# Mutating a minibinder against a phage tail assembly chaperone

The starting design was a helical minibinder of 67 residues, modelled against a Pseudomonas phage tail assembly chaperone, or possibly one domain of it. Every structure and binding outcome here was computed rather than measured.

Target: MTAFYSPSEQGFFDTAFHSKKQIPADSIVITEPQRKELIAGMSQGHLVQVDSAGVLALVASPAEPSAPARIERAWRDGVLASMVWLRDRHRDQLELGSSTSLTVEQFTELLAFMQALRDWPQSSAFPDVSQRPESPVWLADQTQ

Starting binder: SLSRRERRRRRLYRLAEELADDFGMSVKEFLKMMGFKNIDEMLKFPDFDPDEFRRYFRRFAGDDDDD

Co-folded model of the target and the binder:
Amino acid sequence: MTAFYSPSEQGFFDTAFHSKKQIPADSIVITEPQRKELIAGMSQGHLVQVDSAGVLALVASPAEPSAPARIERAWRDGVLASMVWLRDRHRDQLELGSSTSLTVEQFTELLAFMQALRDWPQSSAFPDVSQRPESPVWLADQTQ
Amino acid sequence: SLSRRERRRRRLYRLAEELADDFGMSVKEFLKMMGFKNIDEMLKFPDFDPDEFRRYFRRFAGDDDDD
């Protein structure tokens, strides 16, 4: 198993999970300890730089400084995922012609909240926790 | 009902979510870091083993003396 880092893709490749066609031509062979260190640094918001000799280093990124941004994306993804069952239930109830657990107004609010969550990382306020899309007030009753 | 391809797509997406959460990343950021442009690119690797991929990343959790 051979591990690589590609400067052009800013990503890691491995012959265990990538075909030859998927591995960029500019890929640099790295060791497993190097990959672990680089991935850990990138998860903290650092960038990988490569010098002319092919030496890899981690540097802080002014554009992506932050554990807050990573944490906020994880929060958004988790909340969005937890809303899917409410949406699917409502749509199933409508298709069955049965009464729905959510009102039309609540379902509209649910869809709007899910869309606001999808758009949240592109907001200028992201990742400020105080500026999160506001959940519908009735939603707390559904999470029990 | 979901097609076989769509069920596999959803399983791979859930795996990517699980691992991305472990690294504090969005799924999109995680996939890009791991050399996939999107979830569909993972589907193009027919021998992709989700359990082997998961084990691969657990080595970063501090118990990496297993080989």
């Amino acid at each position: 198993m051979t591990a690589f880092y590609s400067p052009s893709e800013q990503g890691f490749f491995d012959t265990a999970f990538h075909s030859k066609k998927q591995i960029p031509a500019d890929s640099i062979v790295i060791t497993e300890p190097q990959r672990k260190e680089l991935i850990a640094g990138m998860s903290q918001g650092h960038l990988v730089q490569v010098d002319s000799a092919g030496v890899l280093a981690l540097v802080a990124s002014p554009a992506e400084p932050s554990a807050p941004a990573r944490i906020e994306r994880a929060w958004r993804d988790g909340v969005l995922a937890s809303m899917v069952w409410l949406r699917d239930r409502h749509r199933d109830q409508l298709e069955l012609g049965s009464s729905t657990s959510l009102t039309v107004e609540q379902f509209t609010e649910l869809l709007a909240f899910m869309q606001a969550l999808r758009d949240w990382p592109q907001s200028s306020a992201f990742p400020d926790v105080s500026q999160r899309p506001e959940s519908p007030v009735w939603l707390a009753d559904q999470t029990q | 009902s979901l097609s076989r391809r769509e069920r596999r797509r959803r399983r791979l997406y859930r795996l990517a979510e699980e691992l991305a959460d472990d690294f504090g990343m969005s799924v999109k950021e995680f996939l890009k870091m791991m050399g996939f442009k999107n979830i569909d690119e993972m589907l193009k690797f027919p021998d992709f083993d989700p359990d082997e991929f998961r084990r691969y990343f657990r080595r970063f959790a501090g118990d990496d003396d297993d080989d």

The binder's Met33 and Gly35 made backbone hydrogen bonds with the strand at target Phe12. Its Phe45, Phe48, Glu52, Phe53 and Tyr56 gathered around target Phe17 on a loop, while Phe23, Met33 and Phe60 met a target helix at Ile39. Arg59 and Asp64 formed salt bridges with target Glu32 and Lys36, respectively.

Each mutant was compared with the incumbent, the best design up to that point. Residues belong to the binder unless marked as the target's.

## Ser26 to Phe, Phe36 to Leu

Both sat in loops, Ser26 grazing target Asp77 and Phe36 lying against target His18. Under these mutations, predicted affinity fell steeply. No reliable pose emerged. Added bulk at 26 or the loss of the ring at 36 could have been responsible.

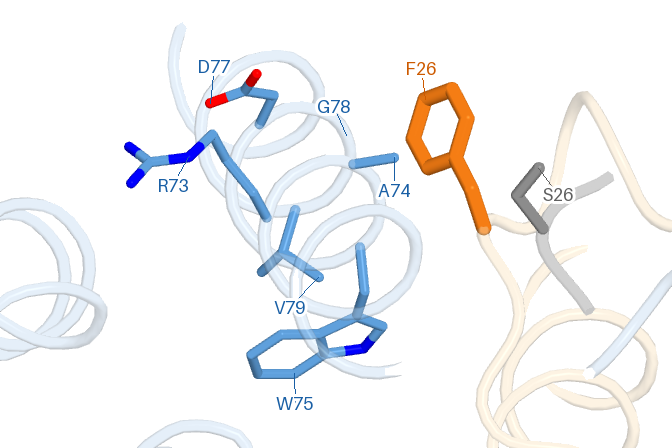
Ser26 to Phe near target Arg73 and Asp77, with the old side chain gray, the new one orange and target residues blue. The close-ups each come from a single predicted structure, whose polar contacts are dashed; only those that persist from model to model count as bonds in the text.

## Glu29 to Gln, Phe45 to Pro

Glu29 in helix 2 had no lasting target contact, while the loop residue Phe45 rested on target Phe17. The model returned essentially unaltered binding. The pose moved, and neither new residue held a contact, suggesting that this ring was dispensable in the starting design. The incumbent stayed.

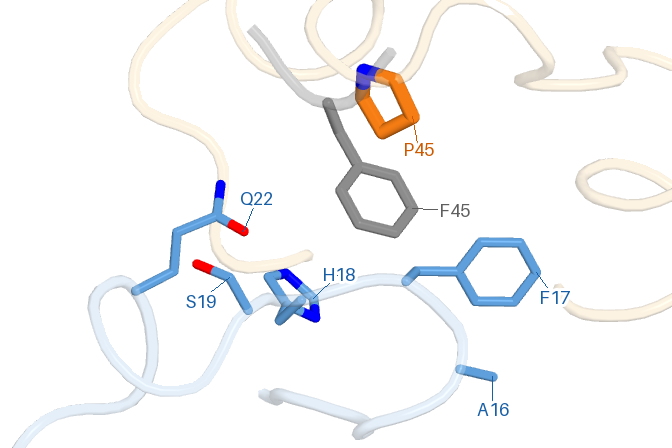
Phe45 to Pro beside target Phe17, His18 and Ser19.

## Ser26 to Tyr, Phe36 to Gln

These mutations revisited the loop positions near target Asp77 and His18. The mutant's predicted affinity sank far below the incumbent's, and its placement was uncertain. As before, a large ring arrived at 26 while one left 36, so the effects could not be separated.

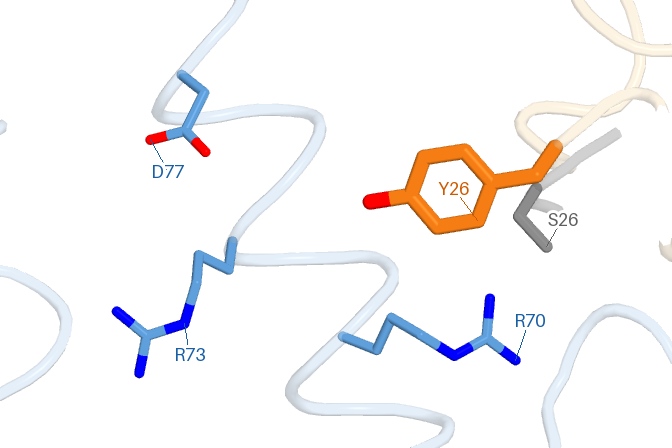
Ser26 to Tyr near target Arg70, Arg73 and Asp77.

## Lys32 to Arg, Met33 to Gln

In helix 2, Lys32 brushed target Glu9, Gln10 and Gly11, while Met33 nestled against target Phe12, Ile39 and Met42. Following these mutations, the modelled complex was much less stable and had no dependable pose. Arginine kept the charge, so the likelier cause was glutamine's polar amide on a hydrophobic patch.

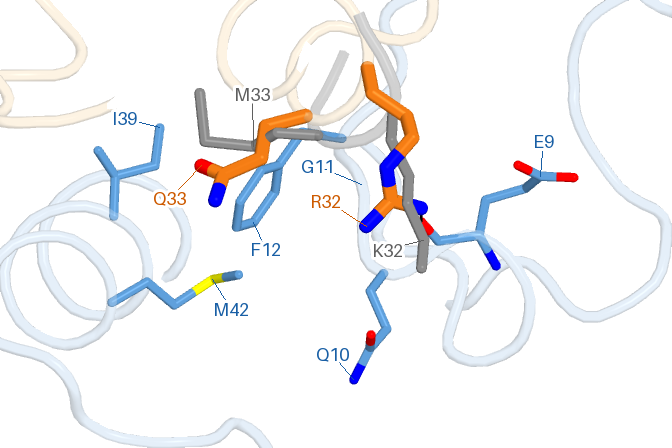
Met33 to Gln and Lys32 to Arg near target Gly11, Phe12, Ile39 and Met42.

## Phe53 to His

Phe53 in helix 4 lay against target Phe17. With histidine there, predicted affinity moved downward and the model could not settle on a pose. The smaller, more polar ring probably made a poorer partner for phenylalanine.

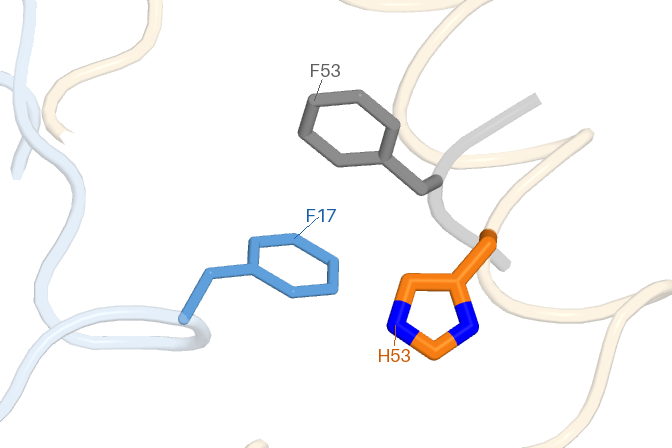
Phe53 to His beside target Phe17.

## Gly24 to Trp, Glu52 to Ile

Gly24, in a loop, skimmed target Arg70 and Ile71, and Glu52 in helix 4 leaned on target Phe17. The calculation showed severely impaired binding, without a trustworthy pose. Tryptophan may have strained a turn suited to glycine, though branched isoleucine could also have disturbed the helix.

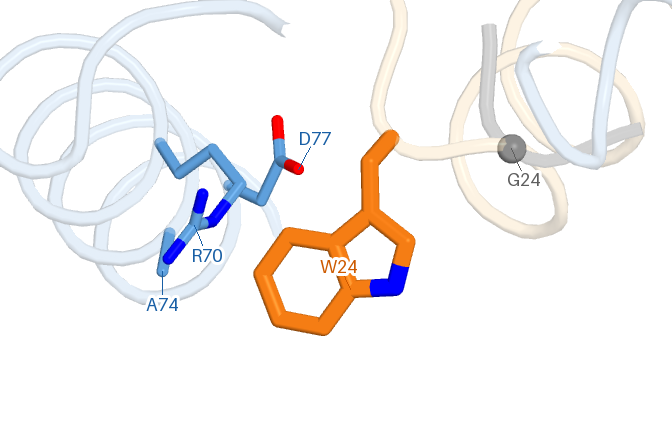
Gly24 to Trp near target Arg70, Ala74 and Asp77.

## Glu41 to Asp, Asp49 to Ser

Glu41 in helix 3 just reached target Gln22, and the loop residue Asp49 had no regular target partner. Predicted affinity dropped below the incumbent's, with no clear pose. The contacts did not explain this, although Asp49 may have helped cap the start of helix 4.

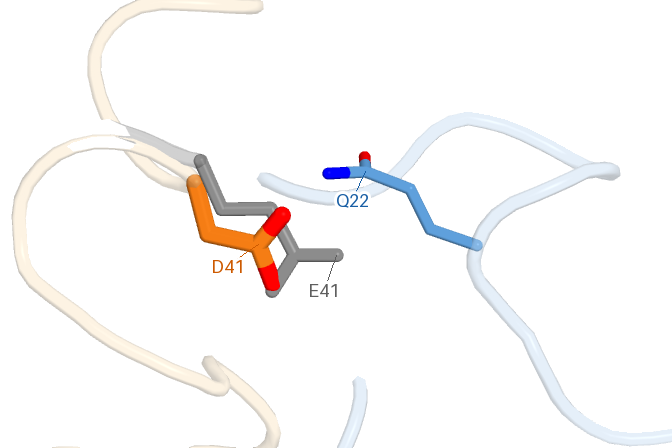
Glu41 to Asp near target Gln22, with the mutant laid onto the earlier pose.

## Met33 to Leu, Phe60 to Arg

Met33 covered target Phe12, Ile39 and Met42, while Phe60 in helix 4 lay along target Arg35, Lys36 and Ile39. The resulting complex was predicted to be less stable, and its pose was unresolved. Leucine may have fitted less well than flexible methionine, or arginine may have been repelled by the target's basic residues.

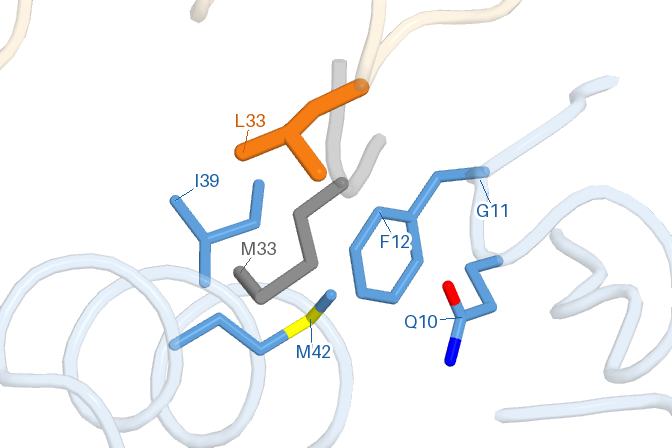
Met33 to Leu near target Phe12, Ile39 and Met42.

## Tyr13 to Glu

Tyr13 in helix 1 had no consistent contact with the target. Under this mutation, predicted affinity moved upward, and the mutant became the incumbent.

Glu13 made no steady contact either, but the pose shifted. Met34 met target Ile39 and Phe57 met target Phe17 and Arg35, while Phe60 left target Arg35 and Ile39. The benefit was presumably indirect, perhaps from tempering the charge of an arginine-rich helix.

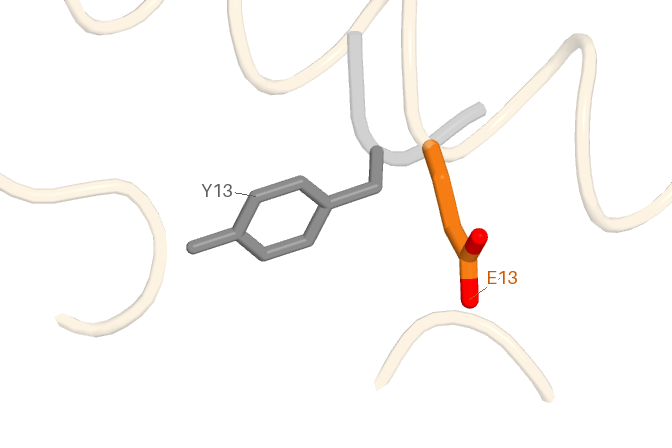
Tyr13 to Glu, with no target residue close enough to draw.

## Met34 to Gly, Glu41 to Trp

Met34 in helix 2 touched target Ile39 and hydrogen bonded through the backbone to target His18. Glu41 had a backbone hydrogen bond with target Gln22. The model reported greatly impaired binding and no credible pose. Glycine removes hydrophobic surface and tends to loosen helices, while tryptophan may have crowded its surroundings.

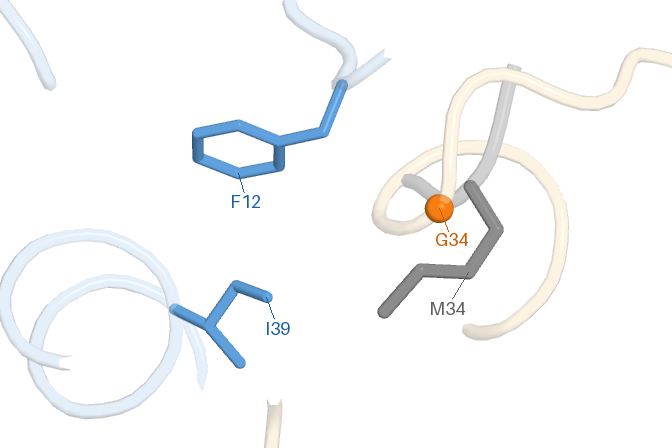
Met34 to Gly near target Phe12 and Ile39, with the mutant laid onto the earlier pose.

## Phe53 to Tyr

Phe53 still rested on target Phe17. This mutant's computed affinity fell below the incumbent's. Tyr53 kept the contact and Phe60 regained target Ile39, but Phe57 lost target Phe17 and Arg35, and Tyr56 lost target Met1. The added hydroxyl may have unsettled neighbouring rings in this background.

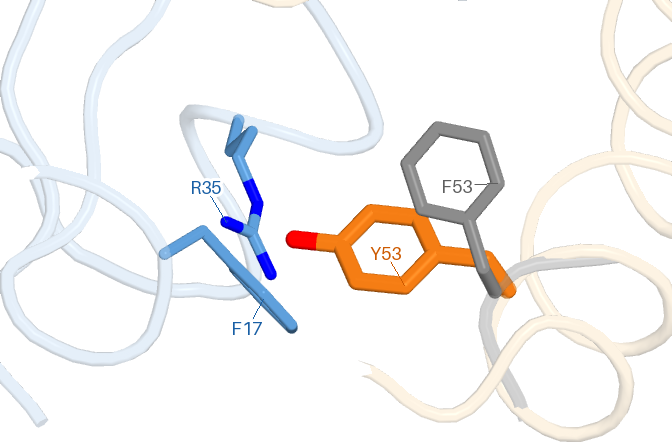
Phe53 to Tyr near target Phe17 and Arg35, with the old binder laid onto the new pose.

## Phe57 to Met, Asp64 to Asn

Phe57 in helix 4 contacted target Phe17 and Arg35, while Asp64 in the tail no longer held a target partner. Following these mutations, the modelled complex was more stable, and both were carried forward.

Neither new residue made a lasting contact. Instead, Lys37 and Arg59 formed salt bridges with target Glu9 and Glu32, respectively, and Tyr56 hydrogen bonded to target Asp14. A slimmer residue at 57 may have let helix 4 settle, though the tail mutation could have contributed.

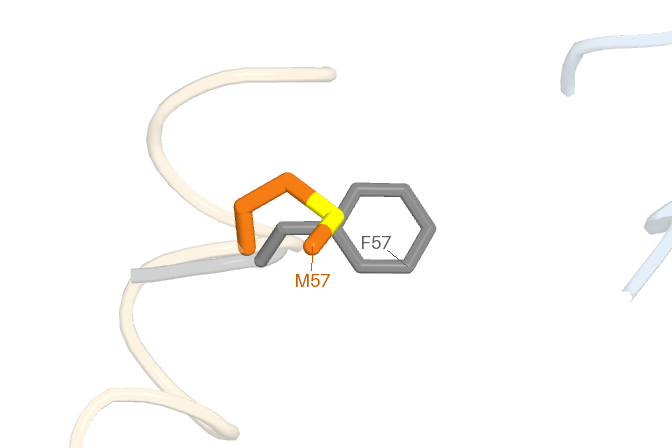
Phe57 to Met, with the old binder laid onto the new pose and no target residue close enough to draw.

## Phe48 to Lys

The loop residue Phe48 pressed against target Phe17. With lysine in its place, predicted affinity dropped sharply.

Lys48 only grazed target Ala16, and the binder shifted. Asp21 gained a salt bridge with target Arg118, but Lys37, Glu41 and Phe45 lost their links to target Glu9, Gln22 and Ser19, respectively. A charged chain was probably a poor substitute for the hydrophobic ring.

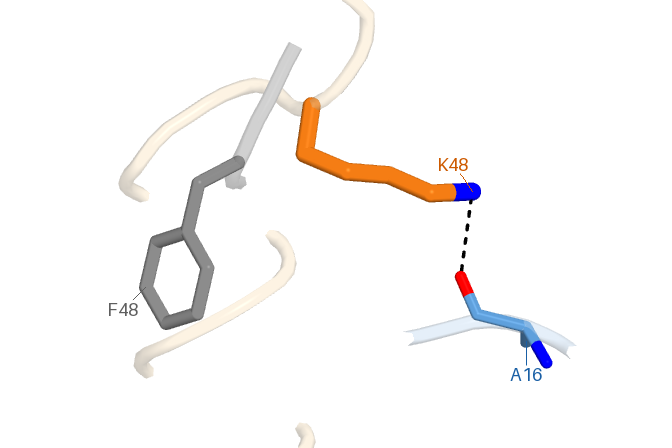
Phe48 to Lys near target Ala16, with the old binder laid onto the new pose.

## Glu41 to Asp, Phe60 to Ala

Glu41 had its backbone hydrogen bond with target Gln22, and Phe60 again lay along target Arg35, Lys36 and Ile39. The model indicated improved binding, making this the incumbent.

Asp41 kept the backbone bond and added a side-chain hydrogen bond to target Gln22. Ala60 only brushed the target helix, Tyr56 settled against target Asp14, and Lys37 lost its salt bridge. Better polar geometry or reduced bulk could explain the gain. Since Asp41 had also appeared in a losing mutant, its value may have depended on context.

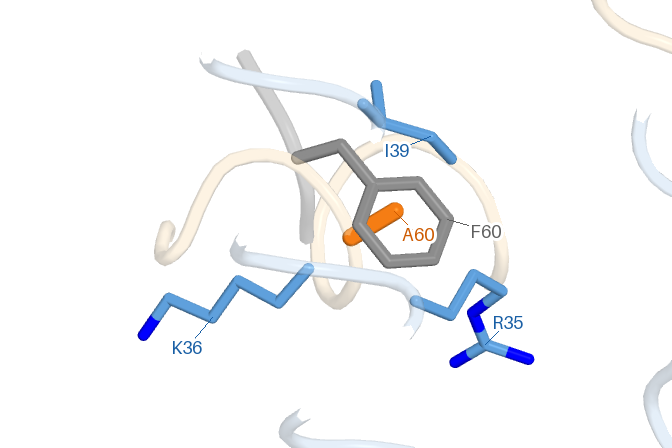
Phe60 to Ala beside target Arg35, Lys36 and Ile39.

## Phe45 to Leu, Glu52 to Tyr

Phe45 now spanned the target loop from Ala16 to Ser19, and Glu52 touched target Phe17. Predicted affinity slipped below the incumbent's.

Tyr52 contacted target Met1 and Phe17, but Leu45 only skimmed target Phe17 and Gln22, and Asp41 lost its hydrogen bonds. Although proline had been tolerated at 45 earlier, the ring may have mattered more in this pose. Tyr52 could equally have been at fault.

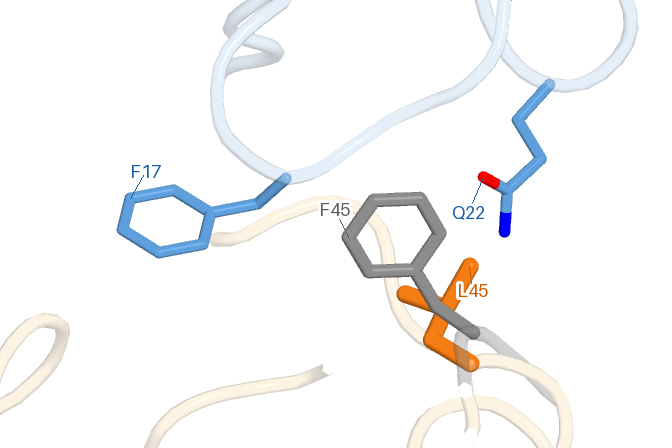
Phe45 to Leu near target Phe17 and Gln22, with the old binder laid onto the new pose.

## Lys44 to Glu, Phe53 to Tyr

Lys44 in helix 3 lightly touched target Gln22, and Phe53 sat against target Phe17. The mutated complex was predicted to be more stable and took over as incumbent.

Both new residues kept those contacts. Ala60 closed onto target Ile39, and Tyr56's hydrogen bond to target Arg35 switched to a backbone one. Tyr53 alone had lost earlier, so either the charge reversal helped or intervening mutations, such as Phe57 to Met, had made room for the hydroxyl.

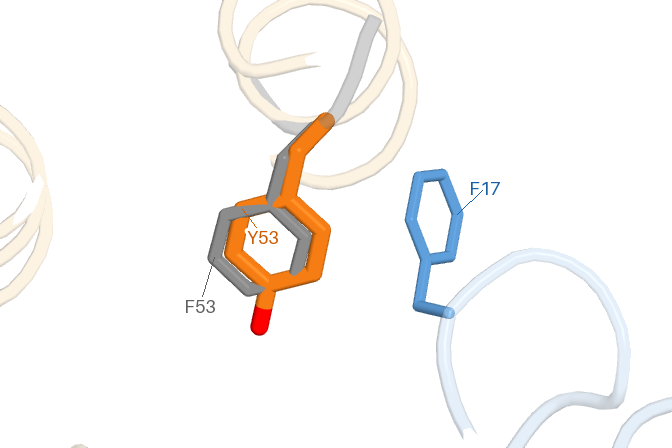
Phe53 to Tyr beside target Phe17.

## Glu29 to Gln, Glu52 to Asp

Glu29 remained without a steady target partner, while Glu52 bordered target Phe17. Under these mutations, computed affinity hardly moved, and the incumbent stayed. Gln29 found no partner and Asp52 kept the contact, suggesting that either acid suited position 52.

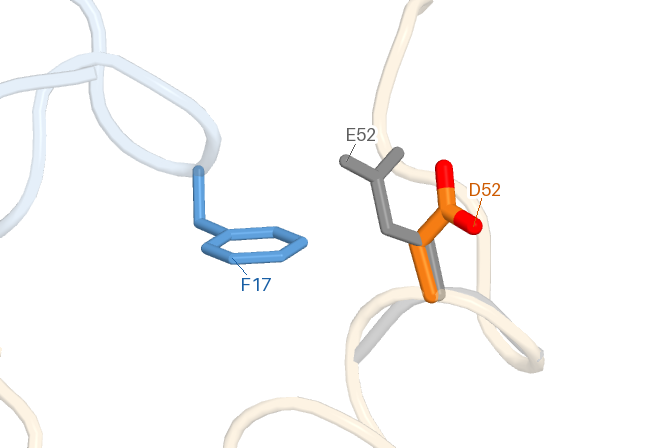
Glu52 to Asp beside target Phe17, with the old binder laid onto the new pose.

## Glu29 to Gln, Phe48 to Lys

Glu29 held no target contact, and Phe48 lay on target Phe17. The model predicted impaired binding.

Lys48 did reach target Phe17, but the pose moved. Gln29 grazed target Gln122 and Glu17 paired with target Arg87, while Met34 left target Phe12 and Tyr56 lost its hydrogen bonds to target Asp14 and Arg35. Lys48 was the likely cause, since it had hurt alone and Gln29 had appeared in neutral mutants.

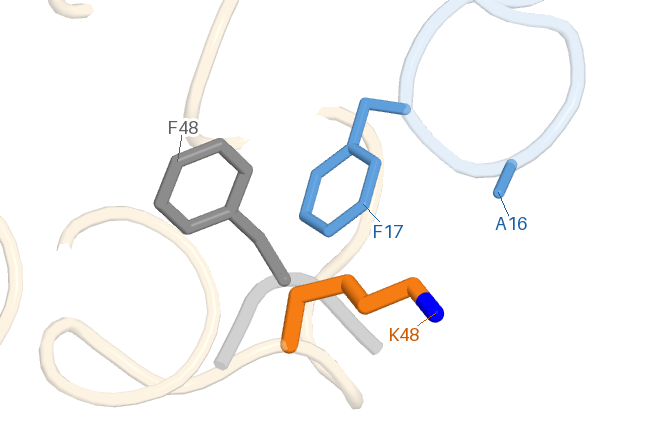
Phe48 to Lys near target Ala16 and Phe17, with the old binder laid onto the new pose.

## Gly35 to Glu, Tyr53 to Ile

Gly35, in a loop, made backbone hydrogen bonds with target Phe12 and His18, and Tyr53 contacted target Phe17. Predicted affinity fell far below the incumbent's, leaving no convincing pose. A side chain at 35 may have obstructed the close backbone approach, while isoleucine removed an aromatic partner for target Phe17.

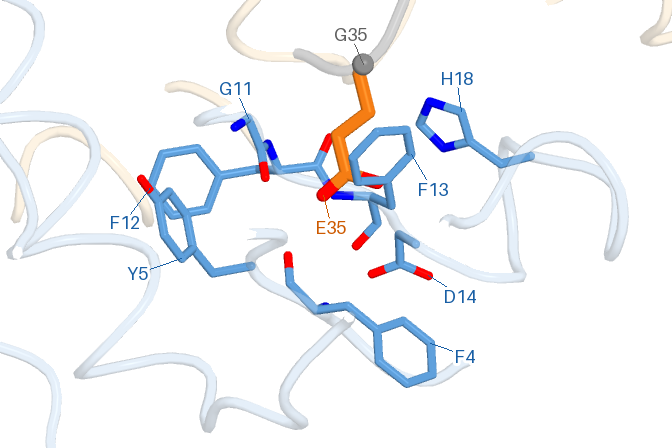
Gly35 to Glu near target Phe12, Asp14 and His18, with the mutant laid onto the earlier pose.

## The final design and what the target wants

The best design carried Tyr13 to Glu, Glu41 to Asp, Lys44 to Glu, Phe53 to Tyr, Phe57 to Met, Phe60 to Ala and Asp64 to Asn. Its predicted binding was far better than the starting design's, and its interface was modelled with confidence.

Final binder: SLSRRERRRRRLERLAEELADDFGMSVKEFLKMMGFKNIDDMLEFPDFDPDEYRRYMRRAAGDNDDD

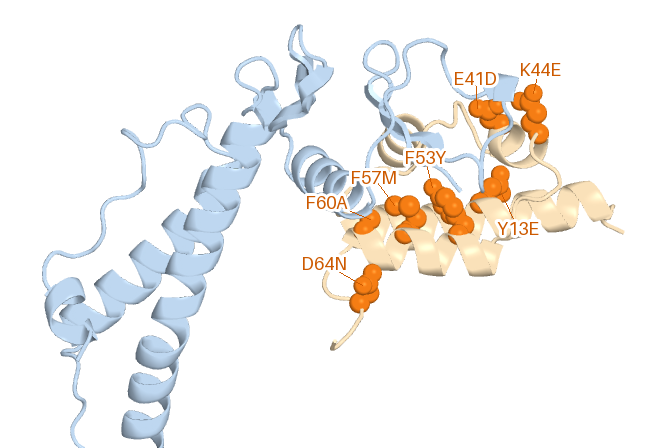
The final complex, with the target pale blue, the binder pale orange and side chains that differ from the start as orange spheres.

The predictions favored aromatic rings around target Phe17, with the clearest evidence for Phe48 and for Phe or Tyr at 53, depending on background. Phe45 and Tyr56 completed that cluster, and Phe36 covered target His18. They also favored keeping Met33 and Met34 against target Phe12 and Ile39, with Gly35 allowing close backbone pairing, although these were only tested in double mutants. Phe23 and Met25, never mutated, covered the target helix near Ser43.

Around the edge, the favored design placed Asp41 at target Gln22, Tyr56's hydroxyl at target Asp14 and Arg59 at target Glu32. It had smaller side chains at 57 and 60, and glutamate at 13, away from the interface.

The predictions argued most directly against lysine at 48 and histidine at 53. More tentatively, they disfavored large rings at 24, 26 and 41, replacements within 33 to 36, and a positive charge at 60 facing target Arg35 and Lys36.